Substitutions in a minibinder against a RelE/ParE family toxin

The starting design was a 73-residue minibinder, modelled with its first and third helices lying against a bacterial RelE/ParE family toxin from a type II toxin-antitoxin system. All structures and binding outcomes described here were computed rather than measured.

Starting design: LPFMVALLKDLVARNKRVAAQLGGTKAGKEARKEIKKLQKLVDEHGEDPPAADQLFLKLWKLQVDIANAIPDQ

Target sequence: MRVQVLDEAAADLADGFRFYQRQANGLGDYFLDSLWSDIQSLRISGGIHAIHYGYHRLISKRFPYAMYYRIEDGVARVRAVLDCRRDPKWISDRLE

Structure prediction before any mutation:
């Protein structure tokens, strides 16, 4: 299926990049490469992930991050890309 | 914000590589036209923080859109 990344999720990716790149040279680049691969996997696996806060939740293979998406008109639309360690209330507020 | 300018330039290059998989198709030609437009904006405005954030959003979303047009292999 086709995949789209919404503005809020793209902004989350920029935030994640800055967070990791400050920690070590090249770590932010590795973060973006890893999450690109995770998001592309939705072309095959979109819709199989369990629902959390009204969204399918894909857990990243390599980073403690989750991608929250819905299927709309046969398209996986990624709404948010969030650190899994965040407070559940903060996550639910972002998604509603 | 030297990280953001370098990242934006790298995203332009990534978009070009993904677009190359479309070759001479109409989708490929349209993708390269859009990439060229965004590359010019990165060169002109990539050091301005609000503009850099918007350009990141546009380049990342464009990369996903280009990938949607690639045949499944």
């Amino acid at each position: 299926m086709r995949v789209q990344v919404l503005d809020e999720a793209a902004a989350d990716l920029a935030d994640g990049f800055r967070f990791y790149q400050r920690q070590a040279n090249g770590l932010g680049d590795y973060f973006l490469d890893s999450l690109w691969s995770d998001i592309q996997s939705l072309r095959i696996s979109g819709g199989i992930h369990a629902i959390h806060y009204g969204y399918h939740r894909l857990i990243s293979k390599r980073f403690p991050y989750a991608m929250y998406y819905r299927i709309e008109d046969g398209v996986a639309r990624v709404r948010a890309v969030l650190d899994c360690r965040r407070d559940p209330k903060w996550i639910s507020d972002r998604l509603e | 914000l030297p990280f953001m300018v370098a990242l934006l330039k790298d995203l332009v290059a990534r978009n070009k590589r993904v677009a190359a998989q479309l070759g001479g198709t109409k989708a490929g030609k349209e993708a390269r036209k859009e990439i060229k437009k965004l590359q010019k904006l990165v060169d002109e405005h990539g050091e301005d923080p609000p503009a850099a954030d918007q350009l990141f959003l546009k380049l990342w979303k464009l990369q996903v859109d280009i990938a949607n047009a690639i045949p499944d292999q």

The site was mostly helical. From binder helix 1, F3, M4 and L7 together covered target F17, R18, Q21, R22 and L32. On helix 3, F56, L57 and W60 rested on a largely nonpolar patch, while Q63, V64 and A67 gathered around target W36. Binder N68 lay against target R2 and hydrogen-bonded to target R43 and the V3 backbone. Salt bridges joined binder R14, D53 and K61 to target D33, R18 and D7, respectively. Each round was compared with the parent, meaning the best design up to that point.

1. D10R raised the predicted affinity by a large margin. The aspartate on helix 1 had made no steady contact, whereas arginine formed a salt bridge with target D29. A long, positive side chain probably suited this acidic stretch, which also included target D33. Binder V64 lost its contact with target V3. The variant became the parent.

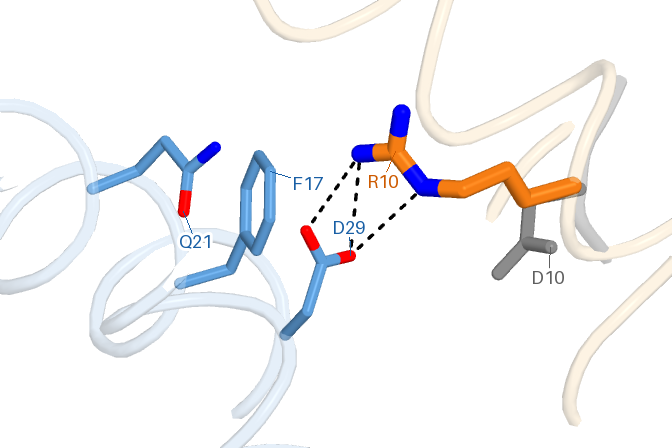
D10R near target F17, Q21 and D29, with the old side chain gray, the new one orange and target residues blue. Here and below, any dashes link polar atoms that lie close in one sampled model; the text goes by what most predictions agree on, which may be fewer bonds.

2. L57I was predicted to bind more tightly than the parent. Both side chains rested against target D7, A10 and A11, so the contacts did not explain the gain, although isoleucine's different branching may have fitted the small alanines better. The substitution was carried forward with D10R.

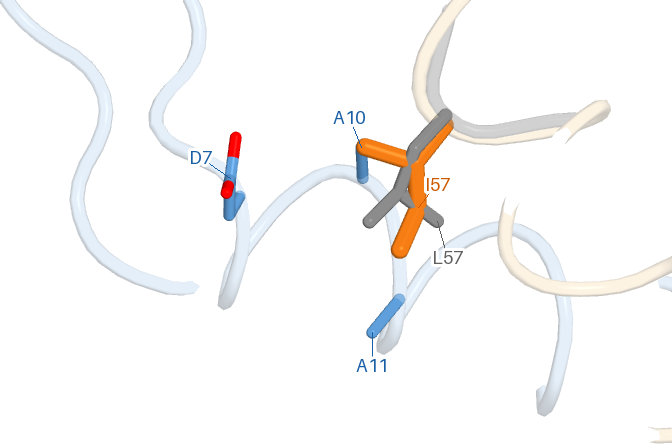
L57I beside target D7, A10 and A11.

3. D53N+F56M pushed modelled binding sharply downward. Asparagine gave up the salt bridge to target R18 without finding another partner. Methionine still touched target A10 and A14 but, unlike phenylalanine, missed L13 and L32. Other contacts shifted on both helices, with binder W60 losing target V5, for example. Either substitution, or both, could have caused the drop, and neither was kept.

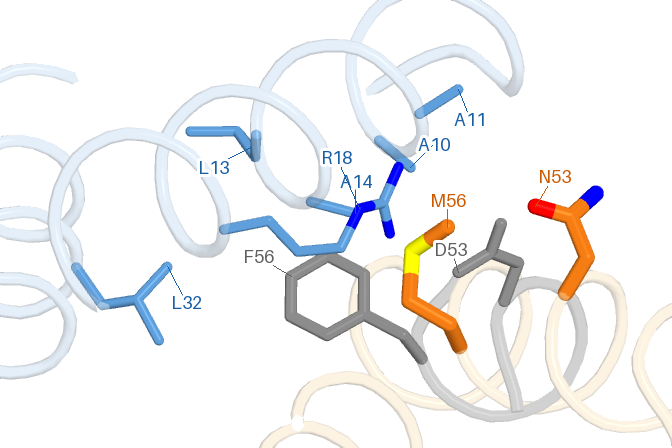
D53N+F56M with target A10, L13, A14, R18 and L32.

4. L7M had a neutral computed effect on binding. Methionine met target F17 and L32 as leucine had, suggesting that either nonpolar chain could fill this space. Added contacts from binder F3 to target R18 and from binder V64 to target V3 brought no evident benefit. The parent was retained.

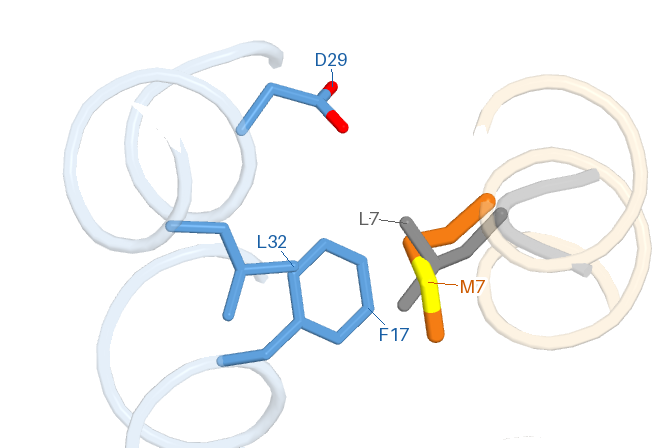
L7M near target F17, D29 and L32.

5. K61R+Q63Y lowered the predicted affinity. Arginine preserved lysine's salt bridge to target D7, packed against that residue and added a hydrogen bond to the backbone of target V5. Tyrosine, like glutamine, leaned on target W36. These contacts did not account for the decline, which could not be assigned to either substitution. Both were dropped.

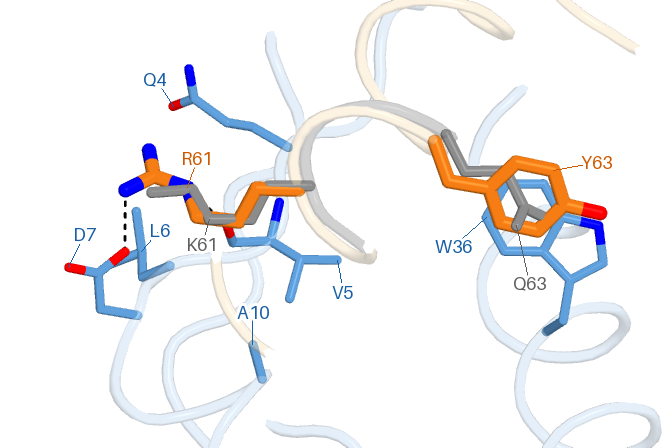
K61R+Q63Y with target V5, D7 and W36.

6. W60F was predicted to be about indistinguishable from the parent. The smaller ring kept target V5, L13 and W36 and exchanged L32 for I39. This hydrophobic patch apparently did not require tryptophan's full indole ring. The parent stayed as it was.

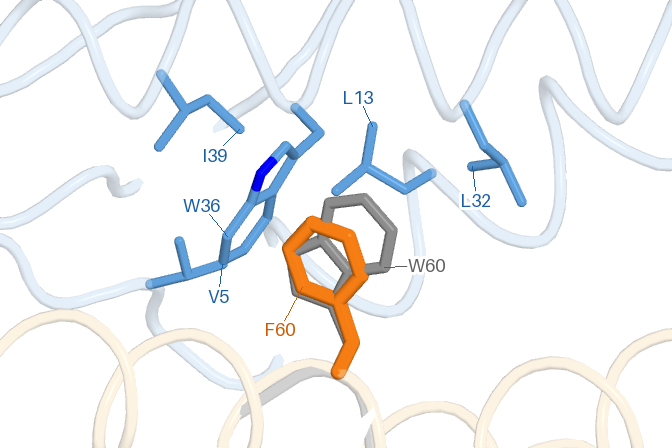
W60F among target V5, L13, L32, W36 and I39.

7. D53Y left modelled binding essentially where it was. The salt bridge to target R18 disappeared, but tyrosine lay across target A14, D15 and R18 and hydrogen-bonded to D15. These interactions may have compensated for the lost charge pair, whereas the asparagine of round 3 had offered no replacement. Aspartate was retained.

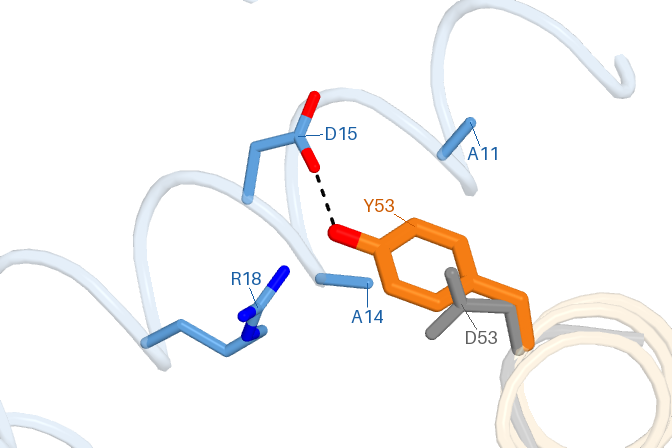
D53Y beside target A14, D15 and R18.

8. L1F was rated neutral for predicted binding. Leucine and phenylalanine both touched target R18 from the loop at the binder's N terminus. The ring gained no further partner, which may explain why its extra bulk made little difference. It was not carried forward.

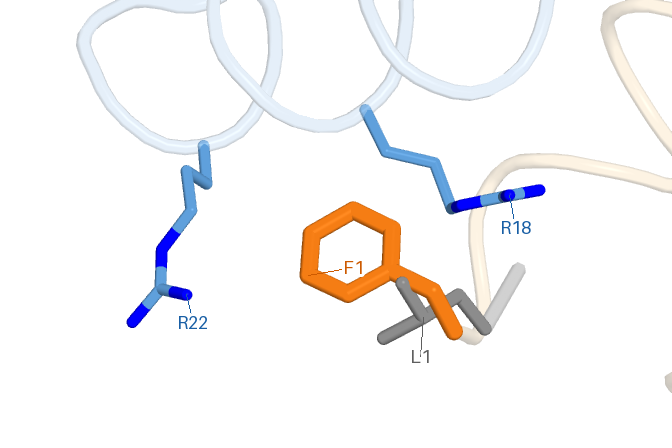
L1F near target R18 and R22.

9. F3M kept the predicted affinity about level. Methionine preserved the contacts with target F17 and Q21 and also reached R18, while the backbone of binder A67 gained a hydrogen bond to target R43. An aromatic ring therefore seemed unnecessary at binder position 3. The parent was unchanged.

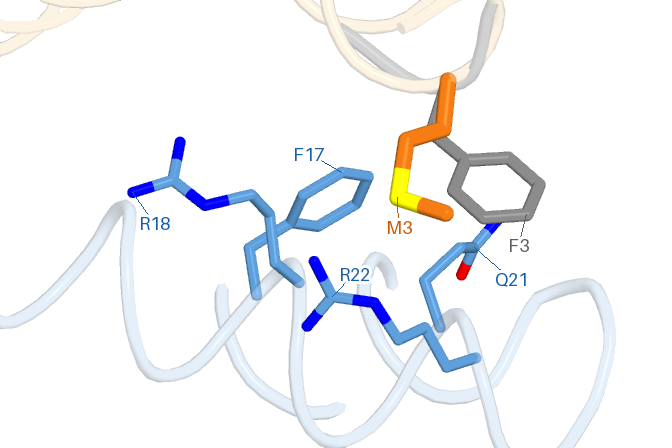
F3M with target F17, R18, Q21 and R22.

10. L7M+N68R was predicted to bind far more loosely than the parent. Methionine again kept target F17 and L32. Arginine lost asparagine's hydrogen bonds to target R43 and the V3 backbone, and placed its positive charge beside target R2. Because L7M alone had been neutral on this parent, N68R was the likely cause, plausibly through lost hydrogen bonding and charge repulsion. The pair was discarded.

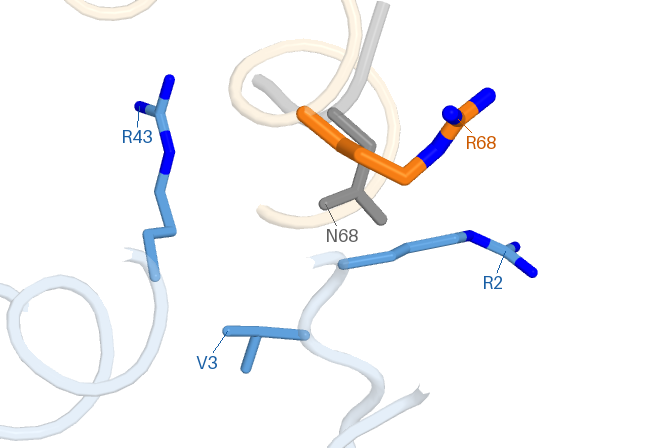
N68R beside target R2, V3 and R43.

11. V18M+P71A moved modelled binding upward. Neither original residue had made steady contact. The longer methionine reached from helix 1 to target W36, and alanine just grazed target R43. Binder V64 also gained target V5, and binder D72 formed a salt bridge with target R2. Added packing on the tryptophan may have helped, as may a more regular end to helix 3 without proline, but the two were not tested separately. This variant became the parent.

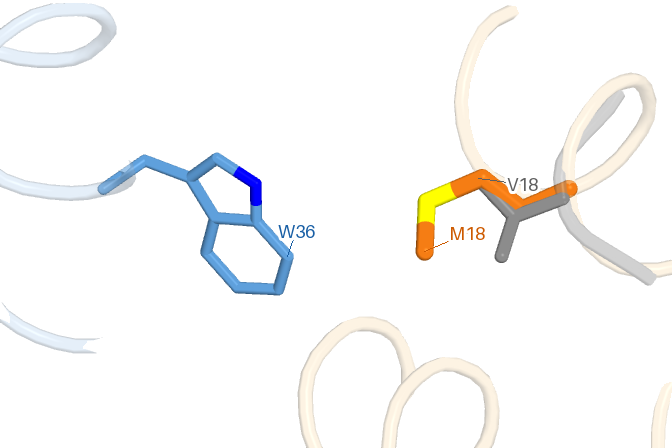
V18M with target W36.

12. A67V+N68R had a strongly unfavorable computed effect on binding. Valine touched target W36 as alanine had, but binder M18 lost that residue and binder F56 lost target A10. Arginine again forfeited the hydrogen bonds to target V3 and R43 and sat near target R2. The resemblance to round 10 pointed toward N68R, although a cost from the bulkier valine could not be excluded. Neither was kept.

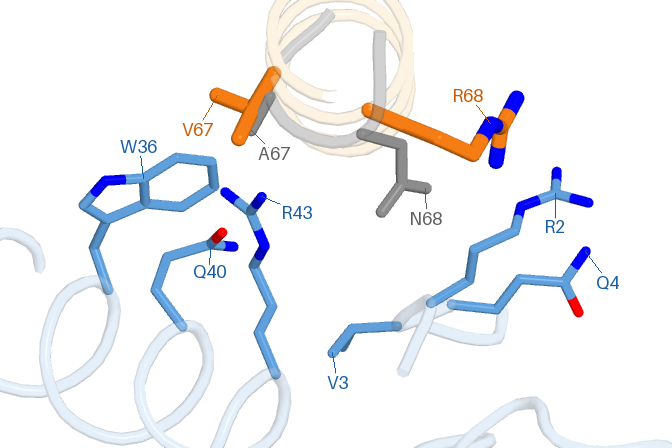
A67V+N68R with target R2, V3, W36 and R43.

13. W60Y+D72L left the predicted affinity roughly flat. Tyrosine held target V5, L13 and W36 but lost L32, and leucine gave up the salt bridge to target R2 and made no lasting contact. Unless the effects cancelled, another aromatic ring was acceptable and this peripheral bridge contributed little. The parent was retained.

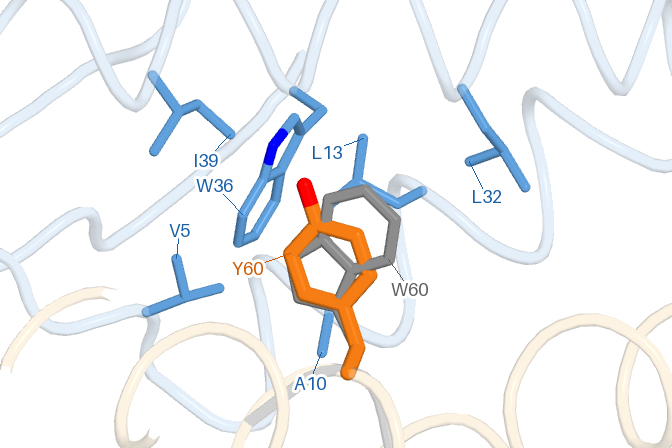
W60Y among target V5, L13, L32 and W36.

14. Q63K was expected to bind about as tightly as the parent. Both residues rested on target W36, presumably through their methylene groups, so the polar tip may have mattered little. Glutamine stayed in place.

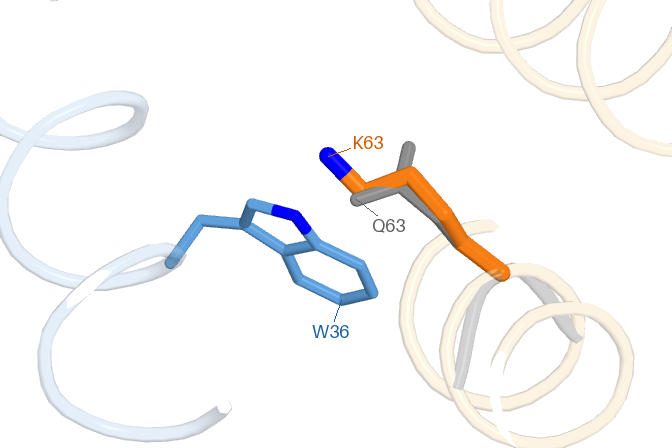
Q63K beside target W36.

15. D53E did not appreciably shift modelled binding. Glutamate maintained the salt bridge to target R18, but its longer chain brought negative charge close to target D15. Any resulting repulsion appeared small or was offset. The substitution was not adopted.

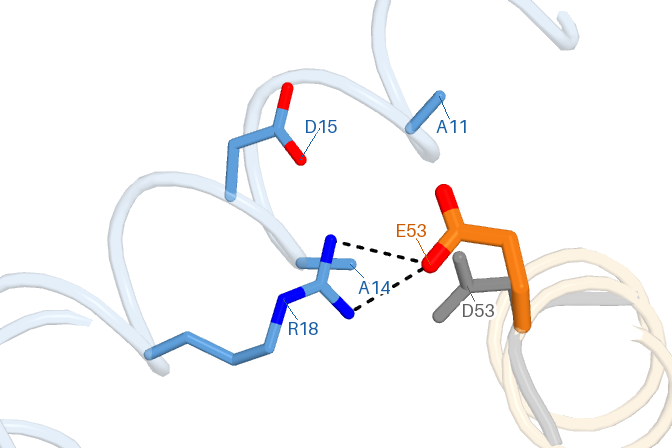
D53E near target A14, D15 and R18.

16. F3A+W60F came out neutral for predicted binding. Alanine kept target F17 but no longer reached Q21 or R22. Phenylalanine at binder position 60 again traded target L32 for I39. Since W60F had also been neutral on an earlier parent, the large side chain at position 3 probably contributed little. The parent was kept.

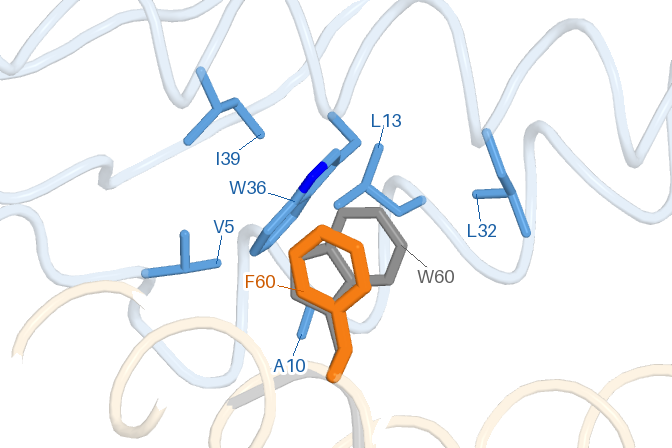
W60F with target V5, L13, L32, W36 and I39.

The best design overall came from round 11. It carried D10R+V18M+L57I+P71A, ranked far above the start in predicted binding, and had a confidently modelled interface.

Final design: LPFMVALLKRLVARNKRMAAQLGGTKAGKEARKEIKKLQKLVDEHGEDPPAADQLFIKLWKLQVDIANAIADQ

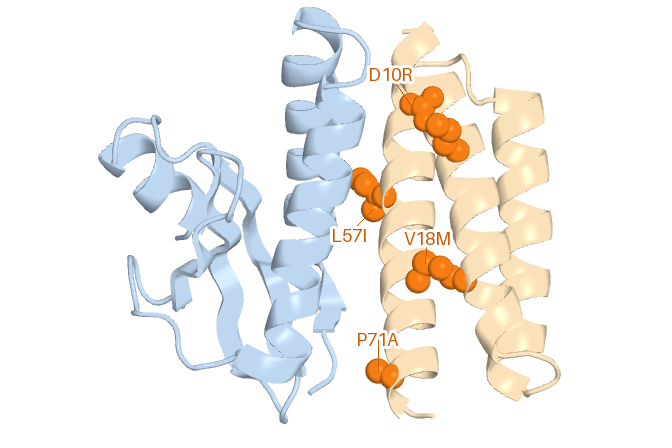
The final complex, with the target pale blue, the binder pale orange and the side chains that differ from the start as orange spheres.

Taken together, the predictions favored a hydrophobic center bordered by matched polar groups. Binder F56, I57, W60 and V64 covered the surface formed by target V5, A10, A11, L13, A14, L32 and W36. Isoleucine was preferred over leucine at position 57, while position 60 accepted each aromatic residue tried and position 7 took leucine or methionine. Methionine at 18, reaching target W36, was favored in combination with alanine at 71.

Around this center, the predictions favored arginine at binder position 10, opposite target D29, and a neutral, hydrogen-bonding asparagine at 68, between target V3 and R43. Binder R14 and K61 also paired with target acids, although neither was varied alone. Position 53 accepted an acid facing target R18 or a tyrosine making contacts of its own, and positions 1, 3, 63 and 72 tolerated at least some change. The features to avoid, as predicted, were arginine at 68 beside the target's own arginines, the combined loss of contacts in D53N+F56M and, less severely, K61R+Q63Y.